# Mutations in a minibinder against 5-hydroxyisourate hydrolase

The target was a 5-hydroxyisourate hydrolase from Dikarya, possibly a single domain of the full protein.

Target sequence: MSQPSSASQRLETITAHMATTPAEKPPVTCHVLDTTIGRPASDIKCTLLQFPEGKLGIEATADELATGTTNQDGRVTSWSGEKLKLQDGAVYKIRFEVEEYFKRSGQETFFPFVEITFRVRSTQEHYHVPLLLAGWSYSTYRGS

Starting binder, 63 residues: GILVFEFDGVEIEVTEVDESESALLAKVVVNDERYRVLVTRDEDDRYVIFVLNENDVLVRVYQ

A model of the two together, with the target as the first chain:
Amino acid sequence: MSQPSSASQRLETITAHMATTPAEKPPVTCHVLDTTIGRPASDIKCTLLQFPEGKLGIEATADELATGTTNQDGRVTSWSGEKLKLQDGAVYKIRFEVEEYFKRSGQETFFPFVEITFRVRSTQEHYHVPLLLAGWSYSTYRGS
Amino acid sequence: GILVFEFDGVEIEVTEVDESESALLAKVVVNDERYRVLVTRDEDDRYVIFVLNENDVLVRVYQ
Repeated sequence: MSQPSSASQRLETITAHMATTPAEKPPVTCHVLDTTIGRPASDIKCTLLQFPEGKLGIEATADELATGTTNQDGRVTSWSGEKLKLQDGAVYKIRFEVEEYFKRSGQETFFPFVEITFRVRSTQEHYHVPLLLAGWSYSTYRGS
Repeated sequence: GILVFEFDGVEIEVTEVDESESALLAKVVVNDERYRVLVTRDEDDRYVIFVLNENDVLVRVYQ
């Protein structure tokens, strides 16, 4: 008895997933790529935080603004709570819970977490924050 | 090929991308140095190309 081929059904499922109509983008998004395996890093908890105005000294602390989790494409495209509003000139950071990600696959990492701090010069722009992540290194750049 | 770009004076062609991938890893040798090339899509579904050296340091982005 032969198994029916599911290749066509798998392709349709993958295509439907990739073709999901995006909702309006929040003003900040992020994307995590696992550079060791060349794949999206899914299920990473991310926290968006905002620094109080004028307080960026060594002892400054940022306040939690929202949380999100990377989807199967390694992206946070929606955040917890009300529609996110940013402020011109304000400074934010995203905290990526990368240690738990590596622990799930039995891997070690040098990083207990990763944080990327960035300034929003204009709320009329969209801010995309990529993280290229390995166990012992990471990179970011300002994406569009 | 799907994508063609120039890195350090050498033309590189990406000929395959897996149907479900947000990223693709390829290994290349350019001028006797080893690099890893990652290809993903941006939020507008356009390709973004990252070139990392053998120590996983990002050395180039193409958009």

The site on the target combined hydrophobic residues (Leu33, Leu132, Tyr141), the stretch from Thr35 to Pro40, and a polar patch (Lys25, Thr29, Arg75, His126, His128). The starting binder met these mainly with strand side chains, including Leu25, Leu38, Thr40 and Phe50, and with a loop residue, Glu43.

All complexes described here were modeled, so structures and binding outcomes alike are predictions rather than measurements. Each mutant was made from, and compared with, the best design up to that point, called the parent sequence.

## V4T and L24I

For the V4T/L24I mutant, predicted affinity stayed about level with the parent sequence, which was retained. Binder position 4, in strand 1, had no steady target contact as either residue. In strand 3, Leu24 had grazed target Gly38, whereas Ile24 lay against Ile14 and Thr15 in the target's N-terminal segment, with no evident benefit.

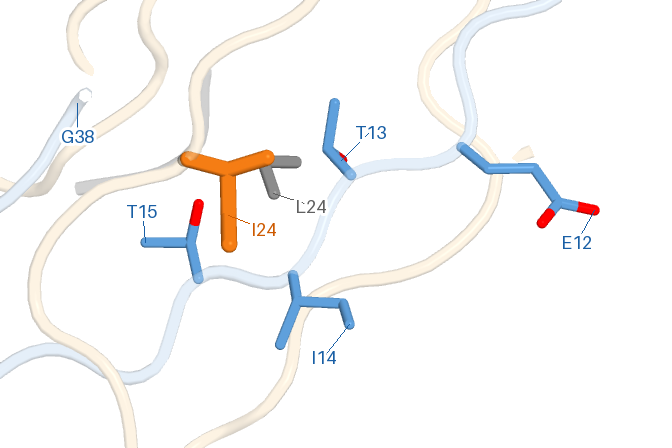
L24I near target Ile14, Thr15 and Gly38, with the old side chain in gray, the new one in orange and target residues in blue. Here and below, any dashes link polar atoms that lie close in one sampled model; some don't hold up in repeat predictions, and the text doesn't count them.

## D42P and E43R

D42P and E43R, placed in the parent sequence, shifted predicted binding very unfavorably and were dropped. Binder Asp42, in strand 4, had only brushed target Arg75, but Glu43 had formed a salt bridge with target Lys25 and hydrogen bonds with Thr29 and His126. The mutant could not be placed reliably on the target. Arginine may have been repelled by this basic patch, or proline may have distorted the strand.

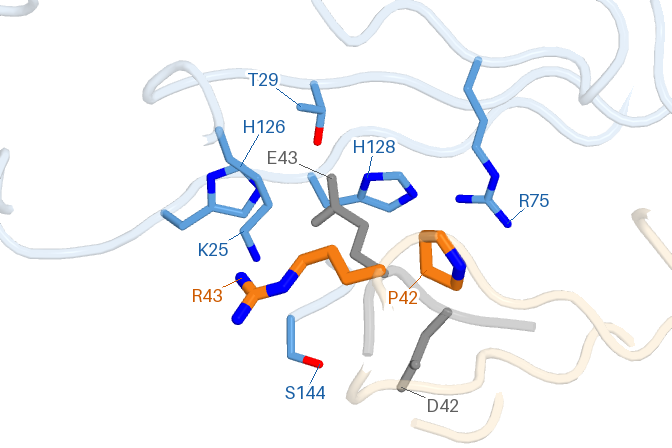
E43R and D42P overlaid on the earlier pose, near target Lys25, Thr29, Arg75, His126 and His128.

## A23V and F50L

The predicted change in binding for A23V with F50L was an increase, and this mutant became the parent sequence. In a binder loop, Val23 settled against target Gly38, which alanine had scarcely reached. In strand 5, Leu50 kept the phenylalanine's contacts with target Leu132 and Tyr141 but not Leu33. Binder Glu43 also gained a salt bridge with target Arg75 and contact with Ser144, while losing its hydrogen bond to His126. A closer hydrophobic fit may explain the gain, though neither mutation was tested alone.

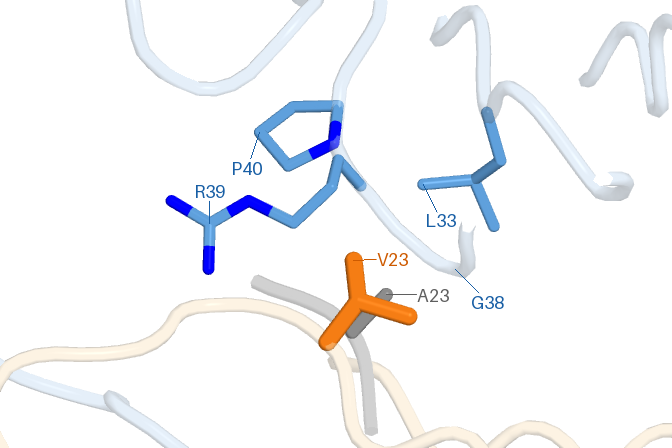
A23V beside target Leu33, Gly38, Arg39 and Pro40.

## E11A and E19A

The E11A/E19A mutant was modeled as binding about as tightly as the parent sequence and was not kept. Both binder glutamates lay in strand 2. Glu11 had no steady partner, and Glu19 only skimmed target Thr15 and Ala16. Neither alanine held a contact, suggesting that these charges had contributed little.

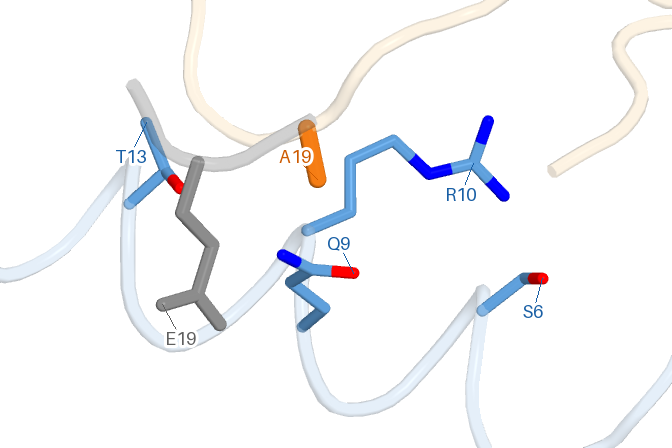
E19A near target Ser6, Gln9, Arg10 and Thr13.

## E16S and D44P

The computed consequence of E16S with D44P was weakened binding, so the parent sequence stood. Binder position 16, in strand 2, remained marginal to the target's N-terminal segment. Proline at loop position 44 removed the aspartate's salt bridge with target Lys25, and neighboring Glu43 lost its hold on target Thr29 and Arg75. Disturbance of this acidic loop seemed the likelier cause.

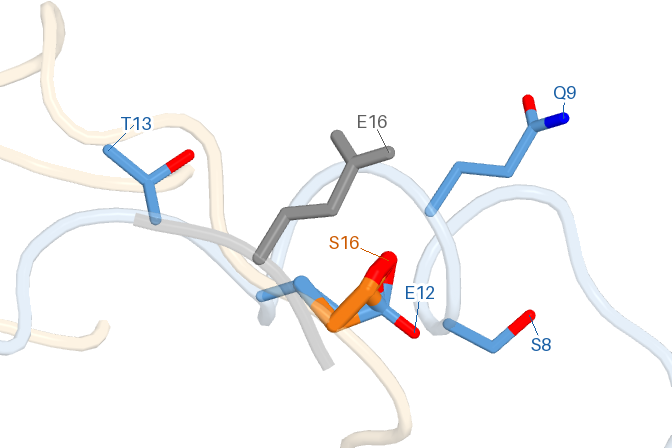
E16S near target Ser8, Gln9, Glu12 and Thr13.

## E16Q and S20G

With E16Q and S20G, predicted binding held steady, and the parent sequence was unchanged. Binder Gln16 gave up faint contacts with target Leu11 and Glu12, while Gly20, in a loop, came just within reach of target His17. Elsewhere, binder Val23 reached target Leu33 and Glu43 regained its hydrogen bond to His126, without a clear advantage.

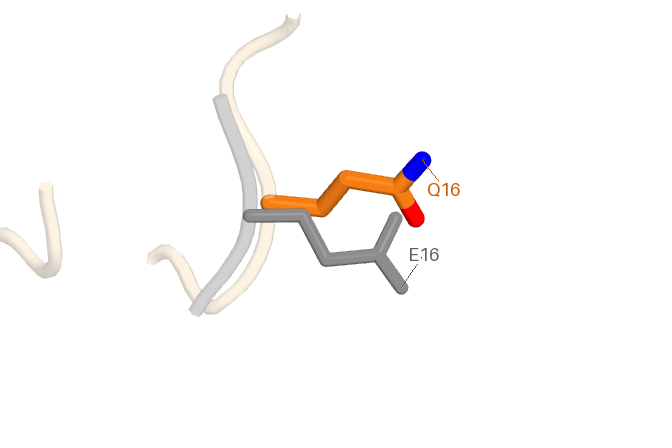
E16Q, with no target residue near enough to be drawn.

## E21Y and L24Q

For the E21Y/L24Q mutant, predicted affinity remained roughly level, and neither mutation was carried forward. Binder Glu21, in a loop, had rested on target Ile14 and Thr15 and formed a salt bridge with Arg39, while Leu24 had grazed the N-terminal segment. Neither replacement kept a steady contact. The salt bridge therefore appeared dispensable, as exposed ion pairs often are.

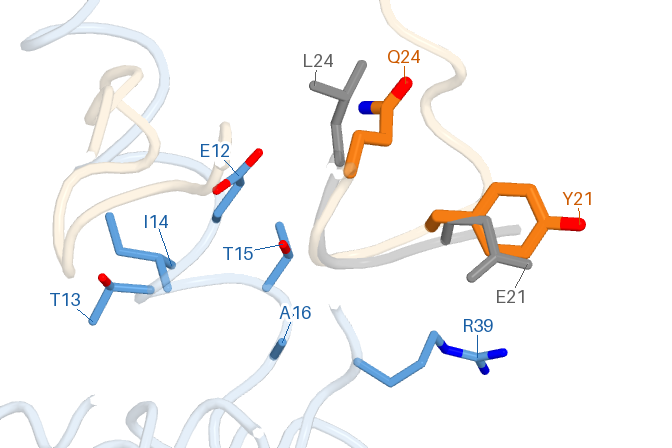
E21Y and L24Q near target Ile14, Thr15, Ala16 and Arg39.

## R41D and Q63S

Introducing R41D and Q63S shifted predicted binding unfavorably, and both were discarded. In binder strand 4, Asp41 preserved the backbone hydrogen bond to target Arg75 and added a salt bridge with it, but lost the arginine's contact with Ala16. At the binder's C-terminus, Ser63 lacked the glutamine's hydrogen bond to the backbone of target Arg142. The pose moved, and binder Glu43 left target Ser144. These losses apparently outweighed the new charge pair.

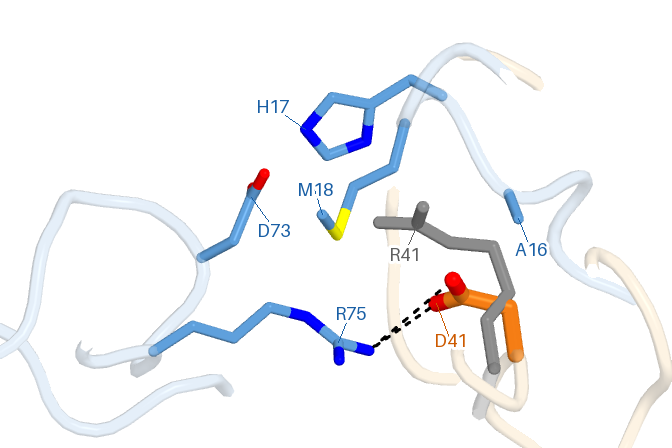
R41D near target Ala16, His17, Asp73 and Arg75.

## E16Q and Y47F

The predicted change for E16Q with Y47F was negligible, leaving the parent sequence in place. Binder Gln16 only brushed target Leu11. In strand 5, Phe47 leaned on that same leucine, where tyrosine had made no steady contact. Added hydrophobic contact with the target's N-terminal segment again brought no clear return.

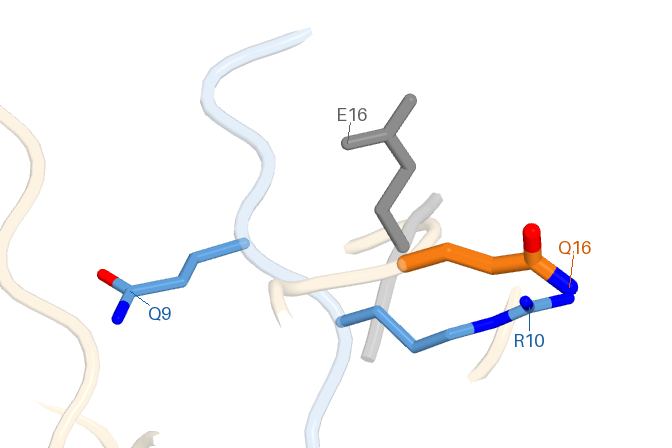
E16Q near target Gln9 and Arg10.

## A26V and D56G

The A26V/D56G mutant was modeled as a tighter binder and became the parent sequence. In binder strand 3, Val26 made fuller contact with target Leu11 than alanine had. Loop residue Asp56 had hardly met target Ser137 and Ser139, whereas Gly56 hydrogen-bonded through its backbone to Ser139, and binder Asn55 did likewise with Ser137. Glycine permits backbone angles that other residues disfavor and may have let the loop seat better, although Val26 could share the credit. The gain came despite binder Glu43 losing its salt bridge with target Arg75.

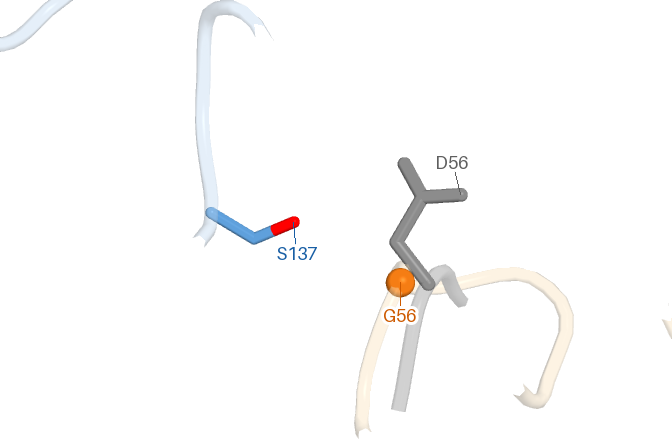
D56G beside target Ser137.

## S20D and V30L

The computed result of S20D with V30L was weaker binding, and the mutant was set aside. Binder Ser20 had grazed target Ala16; Asp20 instead grazed Arg39 and Pro40 without forming a salt bridge. Binder position 30, in strand 3, stayed clear of the target. The pose shifted, but the contacts did not explain the decline.

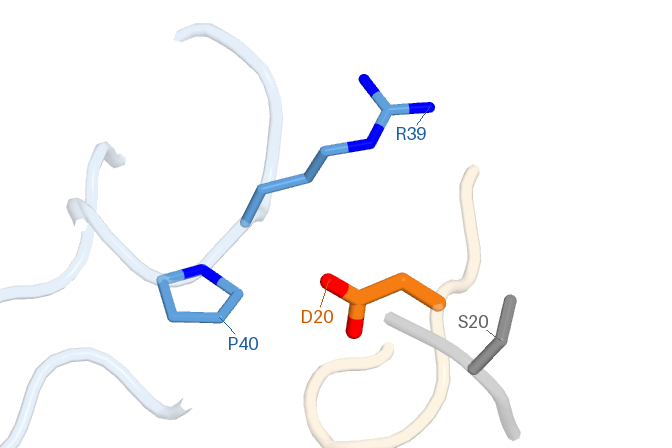
S20D near target Arg39 and Pro40.

## D18T and E33K

With D18T and E33K, predicted binding improved, and this mutant became the parent sequence. Neither original binder residue had a steady target contact. Thr18, in strand 2, just reached target Ile37, and Lys33, in strand 4, found no partner. The pose shifted here too. An indirect effect of reduced negative charge or altered strand preference was possible, but the contacts offered little explanation.

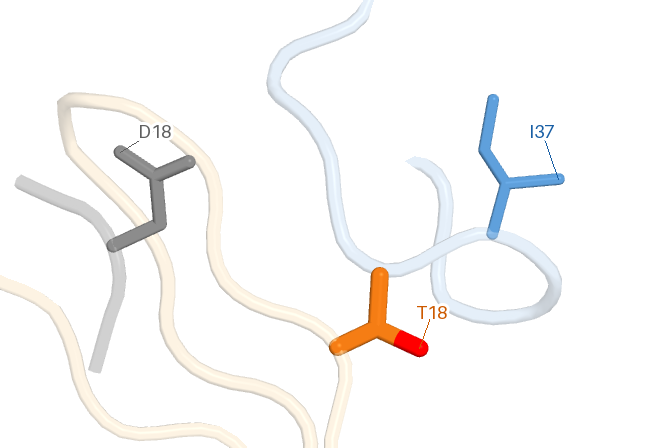
D18T near target Ile37.

## V48S and L58F

For the V48S/L58F mutant, predicted affinity fell sharply, and the parent sequence was retained. In binder strand 5, Ser48 lost the valine's light contact with target Tyr141. Loop residue Phe58 reproduced the leucine's packing against target Leu132 and Tyr141 and its backbone hydrogen bond to Ser139, but binder Leu50 came away from Leu132. The larger ring may have crowded this hydrophobic cluster, or serine may have weakened the strand supporting it.

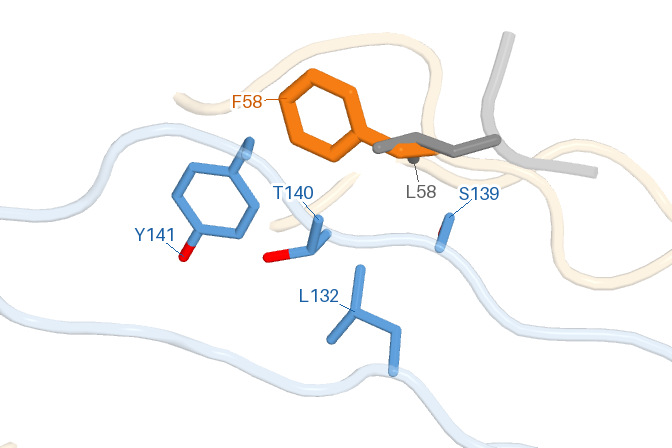
L58F against target Leu132, Ser139, Thr140 and Tyr141.

## L38G and N55S

Placing L38G and N55S in the parent sequence shifted predicted binding strongly for the worse, and neither was kept. Binder Ser55 maintained the loop's backbone hydrogen bond to target Ser137. In strand 4, however, Gly38 lost the leucine's packing against target Thr35, and binder Val23 detached from target Gly38 and Arg39. L38G was the more plausible cause, since glycine removes hydrophobic surface and tends to destabilize strands.

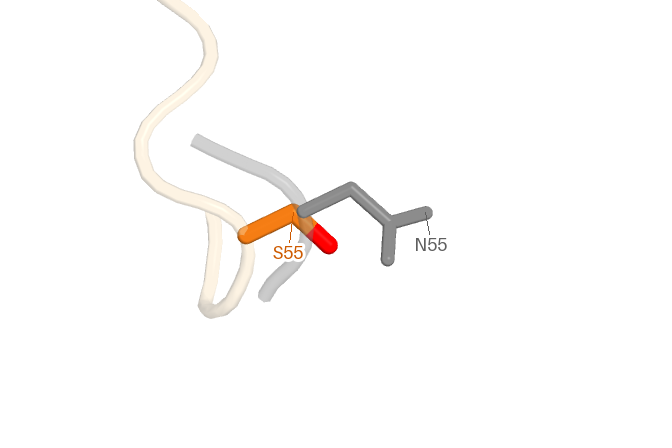
N55S, with no target residue within drawing range.

## V23L and R36F

The predicted change for V23L with R36F was a large decrease, so the mutant was dropped. Binder Leu23 covered more of the target than valine had, adding Leu33 and Pro40 to Gly38 and Arg39. In strand 4, Phe36 could not replace the arginine's hydrogen bond to the backbone of target Thr35 and hardly reached that residue. Losing this bond may have been decisive, though leucine might also have been too bulky.

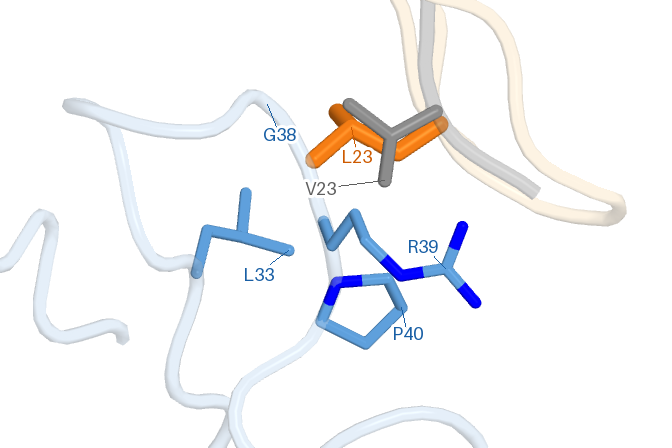
V23L against target Leu33, Gly38, Arg39 and Pro40.

## L38F and L50H

The L38F/L50H mutant was modeled as a much looser binder than the parent sequence and was discarded. Binder Phe38 reached target Gly38 as well as Thr35, and His50 still met Leu132 and Tyr141, adding a hydrogen bond to the tyrosine. Yet binder Asn55 and Gly56 lost their backbone bonds to target Ser137 and Ser139. The cost may have come from burying a polar histidine, or from extra bulk at position 38 displacing the binder.

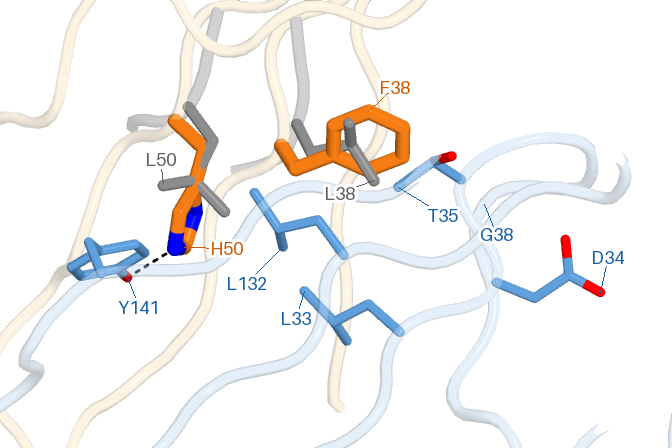
L50H and L38F near target Leu33, Thr35, Gly38, Leu132 and Tyr141.

## L24I and D45G

The computed consequence of L24I with D45G was essentially preserved binding, and the parent sequence stood. Neither binder position, in strands 3 and 5 respectively, held a target contact before or after mutation, which probably accounted for the tolerance.

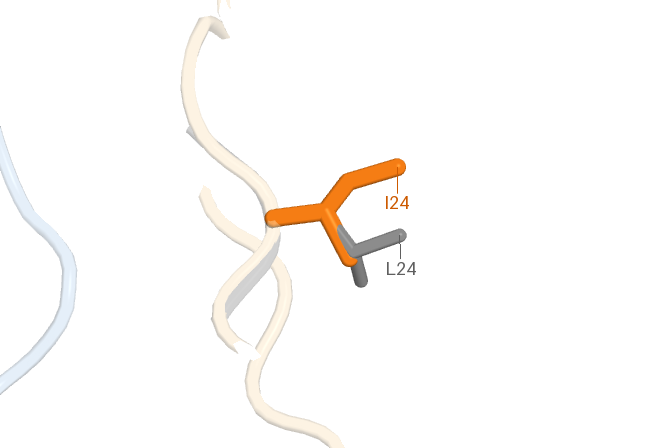
L24I, with no target residue close enough to show.

## V23S and E43Q

With V23S and E43Q, predicted binding deteriorated greatly, and neither mutation was kept. Binder Ser23 exchanged the valine's packing on target Gly38 and Arg39 for a hydrogen bond to the Gly38 backbone. Gln43 still lay against target Thr29, His126 and His128 but lost the glutamate's hydrogen bonds to them, making a backbone bond to Lys25 instead. As with arginine earlier, removing the carboxylate may have been costly, although the loss of hydrophobic packing could also explain the result.

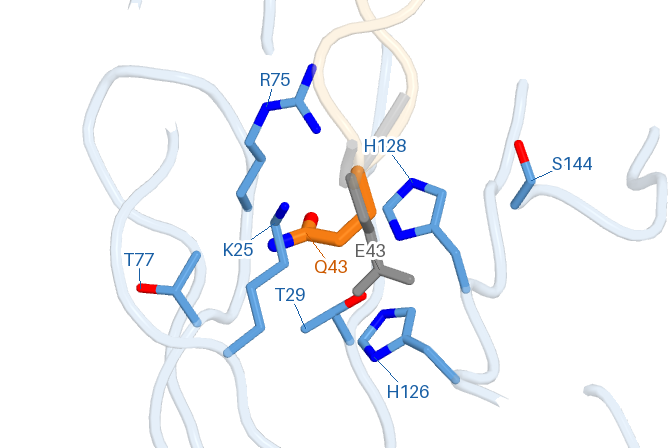
E43Q near target Lys25, Thr29, His126 and His128.

## The final design and what the predictions favor

The best design carried A23V, F50L, A26V, D56G, D18T and E33K. Its predicted binding was far better than that of the starting binder, and its interface was modeled with confidence.

Final sequence: GILVFEFDGVEIEVTEVTESESVLLVKVVVNDKRYRVLVTRDEDDRYVILVLNENGVLVRVYQ

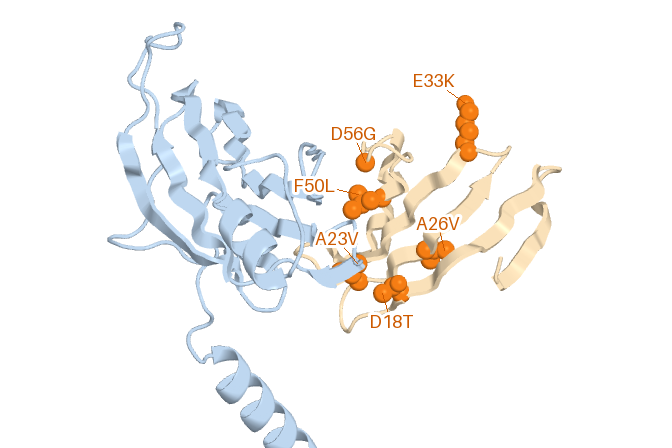
The final complex, with the target in pale blue, the binder in pale orange and side chains that differ from the start as orange spheres.

Because mutations came in pairs, preferences at single positions remain inferences. The predictions favored aliphatic side chains of moderate size across the binder's contact face: Val23 and Leu25 over target Gly38, Leu38 and Leu52 on Thr35, and Leu50 and Leu58 on Leu132 and Tyr141. Binder Thr40 covered target Leu33, and Val61 added to the packing on Tyr141.

Among polar contacts, they favored binder Glu43 facing target Thr29, His126 and His128, and Arg36 bonding to the Thr35 backbone. They also favored a binder loop with glycine at position 56, whose backbone could pair with target Ser137 and Ser139. Binder Ser22, Arg41 and Gln63 completed the interface with hydrogen bonds to target Asp73, Arg75 and Ser144, respectively. Binder positions 4, 11, 19, 21, 24, 45 and 47 tolerated the substitutions tried.

The predictions argued against proline on either side of binder Glu43, loss of its charge, and polar or bulkier replacements at binder positions 23, 50 and 58. They also disfavored glycine or phenylalanine at binder position 38. Extra contacts did not help when they came at the expense of the central packing or the hydrogen bonds around it.